Designing a minibinder against thiazole synthase

The target is thiazole synthase from Actinomycetes.

Target sequence: MIDLFHCFGAKPAHRVDTSLAAEMLRASGCRHLAVNTHTIDQVTAGDDLPVGYDTATLGSVMALVGEELALSPVLNINHPTSAAEAVKRTRQAAQLTGIRVIKLEVLDPGFKLSVNAEVVEAARELTADGFEVWPLITPDARTFAQCVELGSTMVRVMGSPIGARRGIEPQHLEPMGEMLVDSPVPVMLDGGIGSTADVEQAFALGFQSVLVNSCLFADGTDPVTALAGFRATVDRVASGTPAAH

Starting binder sequence: GIDYSTFSPETLTMIIKVRIKKFLAKGDNTEEEKKRALDDLIELFPALEEQLKKEARRKGILP

Here is the predicted structure of the unmutated complex.
């Protein structure tokens, strides 16, 4: 199954209220609602956790389109810089929300690249606790194999640094090929997608899904229109219909 | 369908490596999927056509 995932912005300037979040989900067809956890210490109810970085929340989006779209919330463990921080935040957010499917990251201090050793350590502890974990890694075949051995149900692999929008950088092609040949789990390209051409490249290489975010908010871009374009590209690739010549 | 004409040589090489390994592996792919993968590989790499056909006959995909 070829699939499209997305978040709702990467910073507060990417303004997303509940109405826009709903329109983005309708345009993309994505059933997974990414719920940010960076405010966990500032909320007392899981429904107040943000979707994106503006005013949309878990509660408000679920109330508006949760049943309509059959949404399945996923905790986005955004921005921790250590395994211990990631694990603590996951446990806190899961306690408040009951959500146990986790988009896990552990980033360098610049918030650009996964620190693979810390990701593996957090994934080990969280899978042992019974979470469904989708770890984000910088491409490395040994790290990928560790995540699979730990019981990850999907592995997310960066194409370029967060926010760079350079697609898949050439130095990553070899480790990606090693991962994709015999992967026993779905592999998602998550990080650095800048265009629908990057999506075509991902599926041609053998990725089962892609995640788009910051490119939706590039200058002059309407995120609903952009997501409709990404949706159409995924559908065309899945159907085998030739590209418009 | 995917427009392969826009990909870099490095990307095409990796696509081909992945598809060759999947084509050659024992697996649960249907005969139609294996034949489609073979045709795609030949279209991309006519110079490999005889090698690919020889292996396809060895695996029973071609007569």
């Amino acid at each position: 199954m070829i699939d499209l995932f997305h978040c709702f912005g990467a910073k507060p300037a990417h303004r997303v209220d509940t109405s826009l979040a709903a329109e983005m989900l309708r345009a993309s067809g994505c059933r997974h609602l990414a719920v940010n956890t960076h405010t966990i210490d500032q909320v007392t109810a899981g429904d107040d956790l943000p979707v994106g970085y503006d005013t949309a929340t878990l509660g408000s989006v679920m109330a508006l389109v949760g049943e309509e779209l059959a949404l399945s919330p996923v905790l986005n463990i955004n921005h921790p810089t250590s395994a211990a921080e990631a694990v603590k935040r996951t446990r806190q957010a899961a306690q408040l929300t009951g959500i146990r499917v986790i988009k896990l990251e552990v980033l360098d201090p610049g918030f650009k690249l996964s620190v693979n050793a810390e990701v593996v350590e957090a994934a080990r502890e969280l899978t042992a606790d019974g979470f469904e974990v989708w770890p984000l890694i910088t491409p490395d075949a040994r790290t990928f194999a560790q995540c699979v051995e730990l019981g990850s149900t999907m592995v997310r692999v960066m194409g370029s640094p967060i926010g760079a929008r350079r697609g898949i950088e050439p130095q990553h092609l070899e480790p990606m090929g090693e991962m994709l040949v015999d992967s026993p789990v779905p592999v998602m390209l998550d990080g650095g997608i800048g265009s629908t051409a990057d999506v075509e490249q991902a599926f041609a290489l053998g990725f089962q899904s892609v995640l788009v975010n910051s490119c939706l908010f590039a200058d002059g871009t309407d995120p609903v229109t952009a997501l409709a374009g990404f949706r159409a590209t995924v559908d065309r690739v899945a159907s085998g219909t030739p590209a418009a010549h | 369908g995917i427009d392969y004409s826009t990909f870099s040589p490095e990307t095409l090489t990796m696509i081909i490596k992945v598809r060759i390994k999947k084509f050659l592996a024992k697996g649960d792919n249907t005969e139609e999927e294996k034949k489609r993968a073979l045709d795609d590989l030949i279209e991309l790499f006519p110079a490999l056509e005889e090698q690919l056909k020889k292996e396809a006959r060895r695996k029973g995909i071609l007569p």

All structures and binding outcomes here are computed predictions, not measurements.

Candidate 1 is F7Q+T11I. The binder's loop residue Phe7 rests against the target's Glu200, Gln201 and Ala204, and Thr11, in its first helix, hydrogen-bonds to Gln201. Does predicted binding improve on the starting design, our first running best?

Result: No, predicted binding declines. The candidate cannot be placed reliably on the target. Losing either the aromatic ring or the hydrogen bond could be responsible.

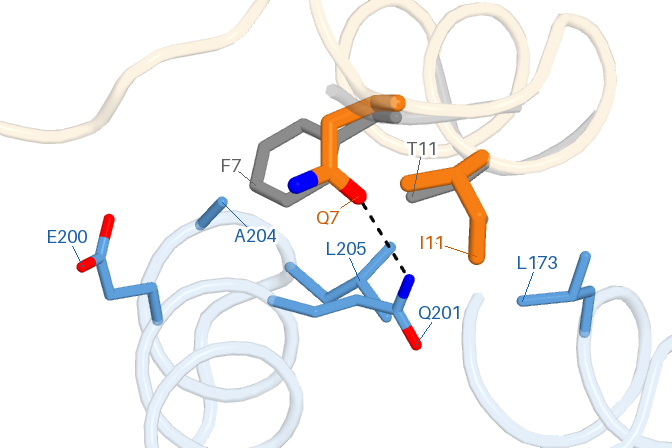
F7Q+T11I beside the target's Leu173, Glu200, Gln201, Ala204 and Leu205, with old side chains gray, new ones orange and target residues blue. Throughout, dashed lines are the polar contacts of just the one model drawn; some don't hold up in repeat predictions, and the text doesn't count them.

Candidate 2 is I15V. The binder's Ile15, in the first helix, lies against the target's Ala204 and Leu205. Is the interaction likely to be reinforced?

Result: Yes, likely reinforced, and I15V is kept. Val15 touches the same residues, while the binder's Thr11 loses its hydrogen bond to the target's Gln201. The contacts do not explain the gain, though a smaller nonpolar side chain may fit more easily.

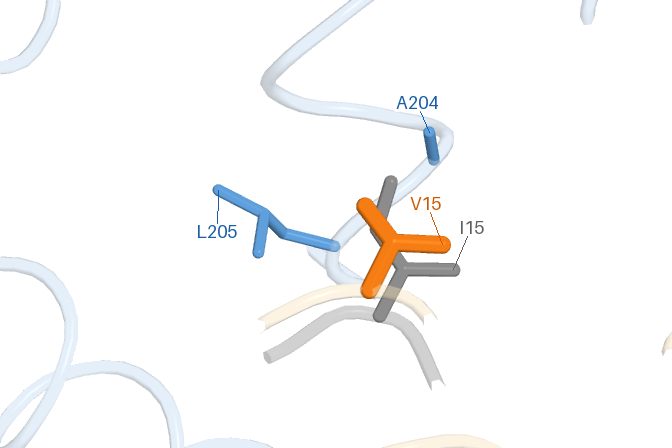
I15V with the target's Ala204 and Leu205.

Candidate 3 is G1A+V18F. The binder's Gly1 makes backbone hydrogen bonds to the target's Arg236, and Val18, in the first helix, meets the target's Gly177 and Val181. How does predicted affinity change?

Result: The mutations probably lower it, and no dependable binding arrangement emerges. A phenylalanine may crowd the target helix, or alanine may restrict the backbone at the binder's tip.

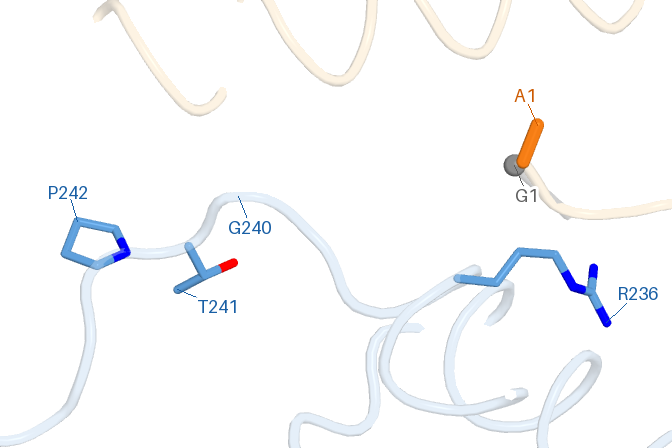
G1A with the target's Arg236, Gly240, Thr241 and Pro242.

Candidate 4 is I2D+F7P+M14I. The binder's Ile2 touches the target's Ala204 and Val237, Phe7 covers Glu200, Gln201 and Ala204, and Met14 spans Leu173, Glu174, Gly177 and Leu205. Is this predicted to improve on the running best?

Result: No, it is a large predicted step backward, with no trustworthy placement. Aspartate brings charge to a nonpolar patch, proline constrains the loop, and isoleucine lacks methionine's reach. Any of these could contribute.

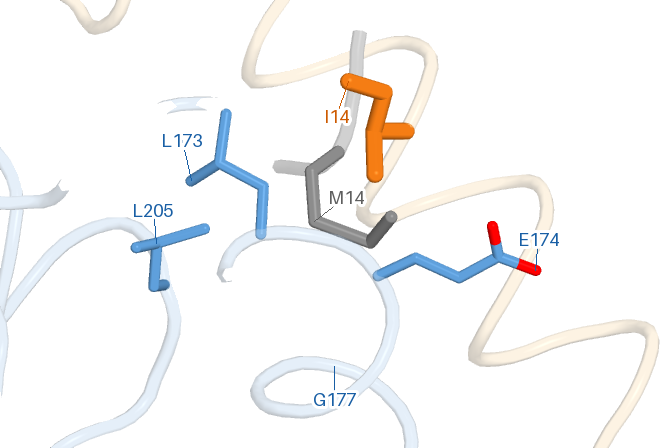
M14I with the target's Leu173, Glu174, Gly177 and Leu205.

Candidate 5 is V15R. The binder's Val15 sits against the target's Ala204 and Leu205. True or false: this mutation weakens predicted binding?

Result: True, it is predicted to become far weaker, and the binder's position is uncertain. With valine favored over isoleucine and arginine faring so poorly, the site seems to be a tight nonpolar space unsuited to a long, charged side chain.

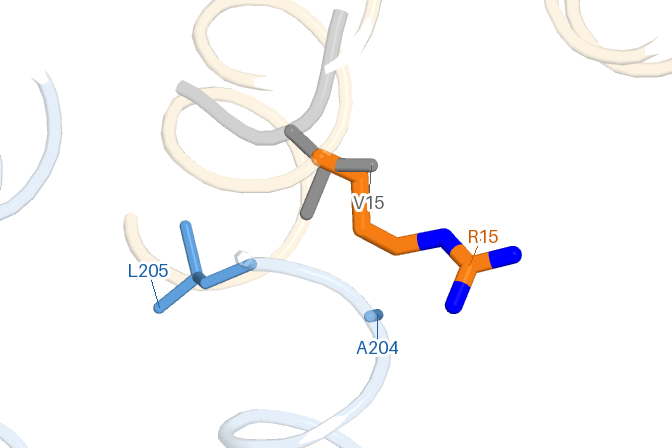
V15R laid onto the earlier design's pose, with the target's Ala204 and Leu205.

Candidate 6 is Y4Q+F7L. The binder's loop residue Tyr4 only grazes the target's Ala204, while Phe7 contacts Glu200, Gln201 and Ala204. Compared with the running best, has predicted binding improved?

Result: No, it has declined. Gln4 makes no lasting contact, and Leu7 reaches only the target's Gln201. Elsewhere the binder gains hydrogen bonds from Thr11 to Gln201 and from Arg19 to the Phe203 backbone, and its Phe45 meets Ala204. These apparently cannot replace the lost aromatic rings.

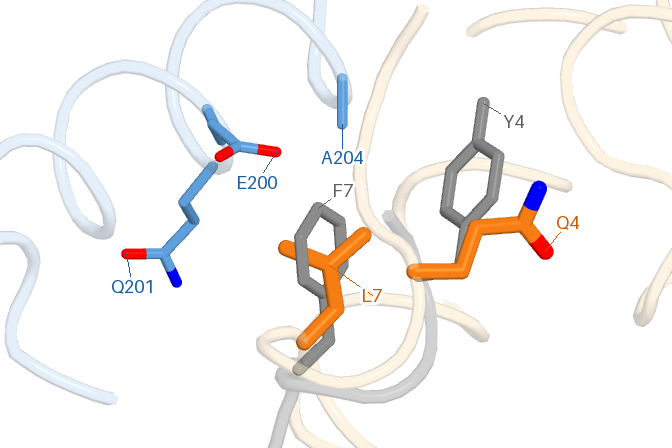
Y4Q+F7L with the target's Glu200, Gln201 and Ala204.

Candidate 7 is T11V+K21Y. In the binder's first helix, Thr11 touches the target's Gln201 and Lys21 touches its Val181. Are these mutations likely to reinforce the interaction?

Result: No, it is likely left as is, and neither is kept. Val11 adds the target's Leu173 and Tyr21 stays on Val181, but the binder's Val18 loses touch with Gly177. Small gains and losses may cancel.

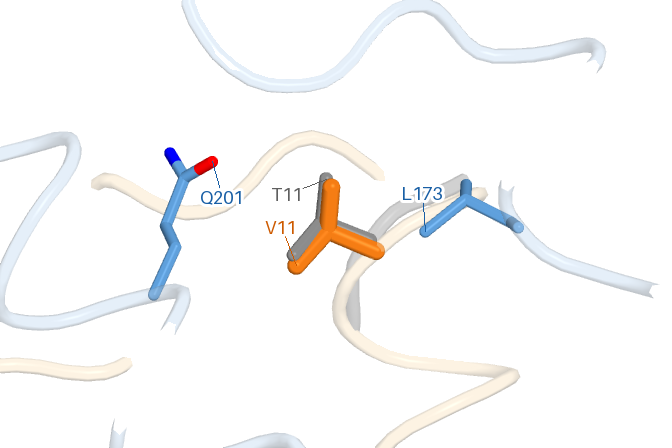
T11V with the target's Leu173 and Gln201.

Candidate 8 is S8T+V18Q. The binder's loop residue Ser8 has no stable target contact, and Val18 lies against the target's Gly177 and Val181. What happens to predicted affinity?

Result: It probably rises, and both mutations carry forward. Thr8 makes a backbone hydrogen bond to the target's Gln201, while Gln18 meets Leu205 and hydrogen-bonds to its backbone. The binder's Thr11 regains its bond to Gln201 and Glu10 reaches Pro170, though Lys21 and Lys22 leave Val181. The added hydrogen bonds may explain the gain, but neither mutation is isolated.

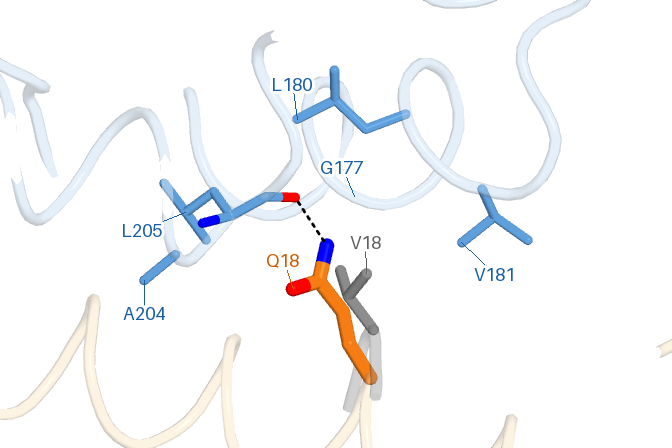
V18Q with the target's Gly177, Leu180, Val181, Ala204 and Leu205.

Candidate 9 is I2Y. Ile2, in the binder's opening loop, contacts the target's Ala204 and Val237. Is the variant predicted to improve on the running best?

Result: Yes, a predicted improvement, and I2Y is kept. Tyr2 retains those contacts, extends to the target's Glu200 and Phe203, and hydrogen-bonds to the Phe203 backbone. A broad ring with a polar tip seems to suit this patch, even though the binder's Gly1 loses a backbone bond to Arg236.

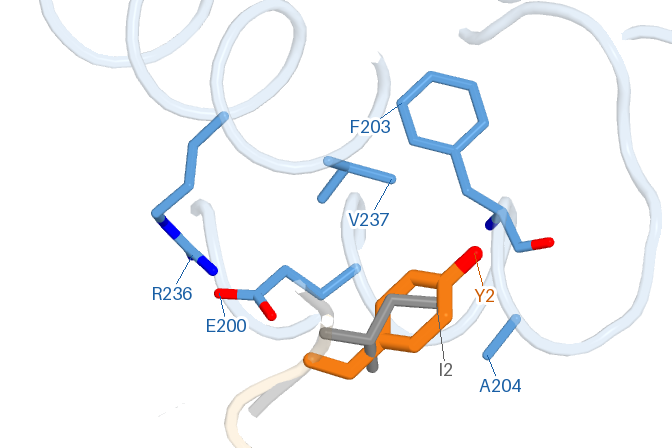
I2Y with the target's Glu200, Phe203, Ala204, Arg236 and Val237.

Candidate 10 is Q18I+D28G+P46T. The binder's Gln18 touches the target's Leu205 and bonds to its backbone. Asp28, in a loop, and Pro46, in the second helix, have no persistent target contact. True or false: predicted binding weakens?

Result: False, it is predicted to strengthen, and all three are kept. Ile18 gives up the hydrogen bond but contacts the target's Gly177 and Leu205. The binder's Lys21 returns to Val181, Met14 meets Glu174, and Gly1 recovers its bond to Arg236. Better nonpolar fit is plausible, although Gly28 and Thr46, still without lasting contacts, could act through the fold.

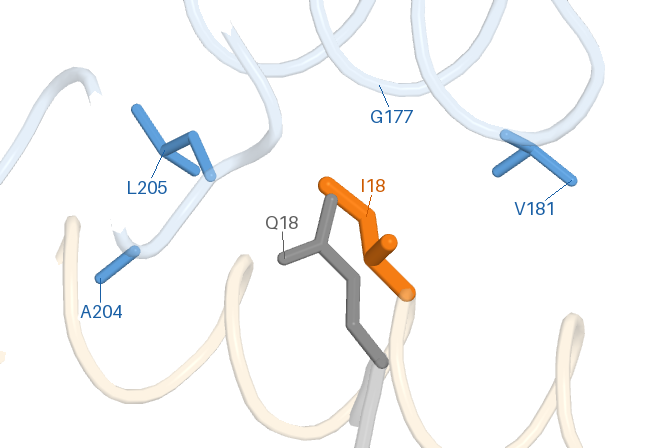
Q18I with the target's Gly177, Val181, Ala204 and Leu205.

Candidate 11 is Y2R+R19T. The binder's Tyr2 lies across the target's Glu200, Phe203, Ala204 and Val237, bonding to the Phe203 and Ala204 backbones. Arg19, in the first helix, also bonds to the Ala204 backbone. Does predicted binding improve?

Result: No, predicted binding declines sharply. Arg2 touches only the target's Ala204, Thr19 makes no lasting contact, and the binder's Gly1 loses its bonds to Arg236 and Thr241. Arginine probably cannot anchor the tip as the ring does, and shortening residue 19 may add to the damage.

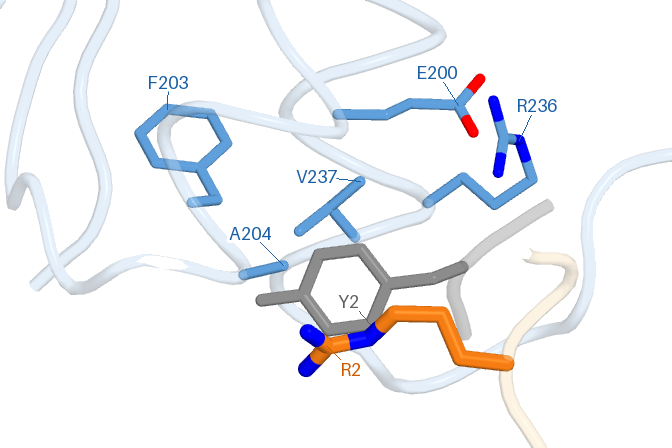
Y2R with the target's Glu200, Phe203, Ala204, Arg236 and Val237.

Candidate 12 is T11I+E49D. The binder's Thr11 touches the target's Gln201 and Leu205 and hydrogen-bonds to Gln201. Glu49, in the second helix, has no regular target contact. Is the interaction likely to be reinforced?

Result: Yes, likely reinforced, and both mutations stay. Ile11 trades the hydrogen bond for contact with the target's Ile168 and Leu173, while still touching Gln201. The binder's Thr6 meets Ala197 and replaces Thr8 in bonding to Gln201. Asp49 makes no steady contact, so the added nonpolar surface is the likelier cause. This also casts suspicion on F7Q in candidate 1.

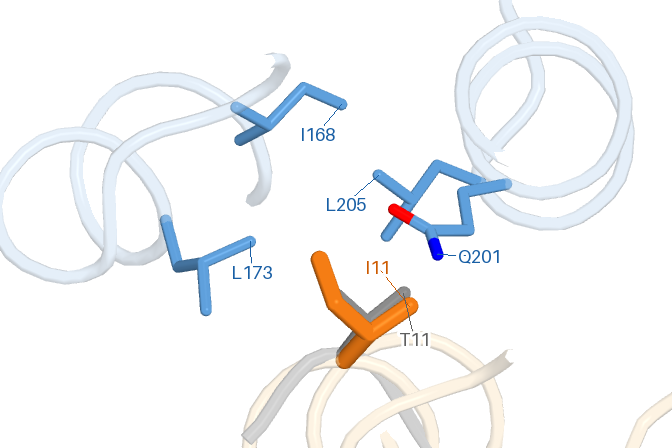
T11I with the target's Ile168, Leu173, Gln201 and Leu205.

Candidate 13 is F7N+E10D+I11V. The binder's Phe7 covers the target's Glu200, Gln201 and Ala204, Glu10 brushes Leu173, and Ile11 meets Ile168, Leu173 and Gln201. How does predicted affinity respond?

Result: It probably falls. Asn7 keeps only the target's Gln201, Asp10 skims Pro170 and Leu173, and Val11 gains Leu205 but loses Ile168. The binder's Tyr2 also loses its bond to the Phe203 backbone. Smaller side chains probably leave the loop less supported.

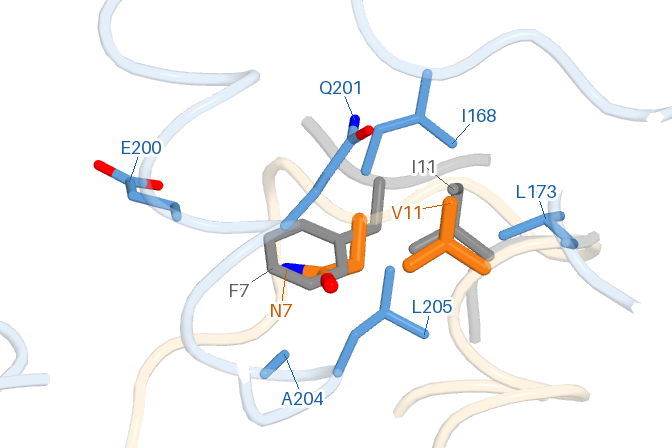
F7N and I11V with the target's Ile168, Leu173, Glu200, Gln201, Ala204 and Leu205.

Candidate 14 is F7L+K17E. The binder's Phe7 rests on the target's Glu200, Gln201 and Ala204, and Lys17, in the first helix, forms a salt bridge with the target's Glu174. Is this predicted to beat the running best?

Result: No, it is a major predicted step backward. Leu7 loses the target's Glu200, and Glu17 puts a negative charge near Glu174. The binder's Tyr2 slips off Phe203. Repulsion probably compounds the loss of the ring, since the earlier F7L candidate fell less far.

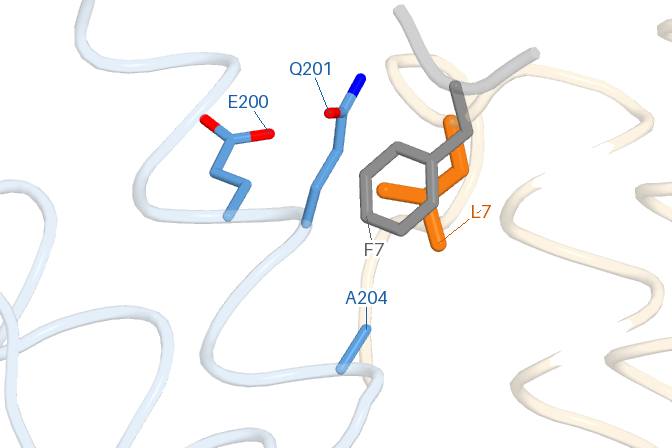
F7L with the target's Glu200, Gln201 and Ala204.

Candidate 15 is F7E+K21Y. The binder's Phe7 again starts against the target's Glu200, Gln201 and Ala204, with Lys21 against Val181. True or false: predicted binding weakens?

Result: True, it is predicted to be much weaker. Glu7 only hydrogen-bonds to the target's Gln201, Tyr21 stays on Val181, and the binder shifts, its Tyr2 leaving Phe203. K21Y appeared tolerable in candidate 7, so the likelier cause is replacing a ring with an acid near the target's Glu200.

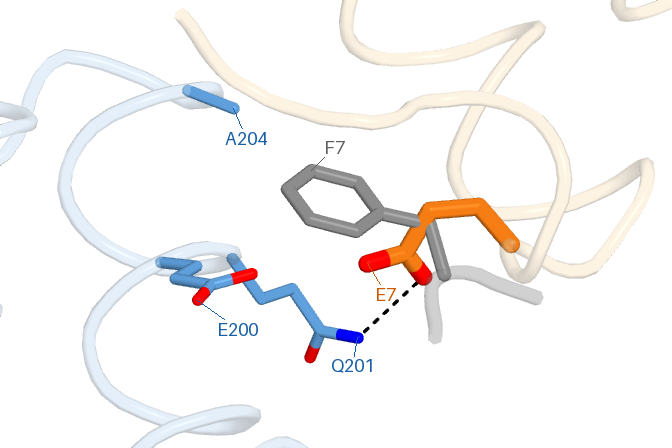
F7E with the target's Glu200, Gln201 and Ala204.

The overall best is candidate 12, which differs from the start by I2Y+S8T+T11I+I15V+V18I+D28G+P46T+E49D. It is predicted to bind far better than the starting design, with a confidently modelled interface.

Final sequence: GYDYSTFTPEILTMVIKIRIKKFLAKGGNTEEEKKRALDDLIELFTALDEQLKKEARRKGILP

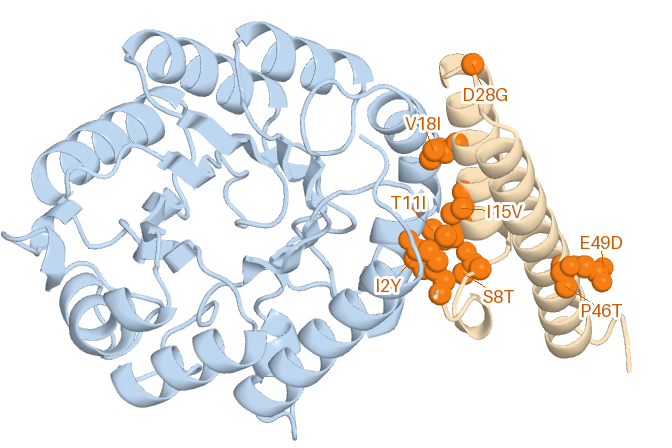
The whole final complex, with the target pale blue, the binder pale orange and side chains that differ from the start as orange spheres.

The predictions favor a binder whose opening loop and first helix cover the target's surface around Gln201, Ala204 and Leu205. In the loop, they favor tyrosine at position 2, reaching the target's Phe203 and Val237, and phenylalanine at 7. Every candidate replacing Phe7 fares worse, although each carries other mutations too. The backbone of the binder's Gly1 ties the tip to the target's Arg236.

Along the helix, the predictions favor nonpolar side chains of the appropriate size: isoleucine at 11 toward the target's Ile168 and Leu173, methionine retained at 14, small valine at 15, and isoleucine at 18 toward Gly177, Val181 and Leu205. The binder's Lys17 pairs with the target's Glu174, and its Arg19 bonds to the Ala204 backbone.

The predictions most clearly disfavor arginine at binder position 15. On evidence from combined mutations, they also argue against charge at 2, losing the ring at 7, an acid at 17 and a bulky ring at 18.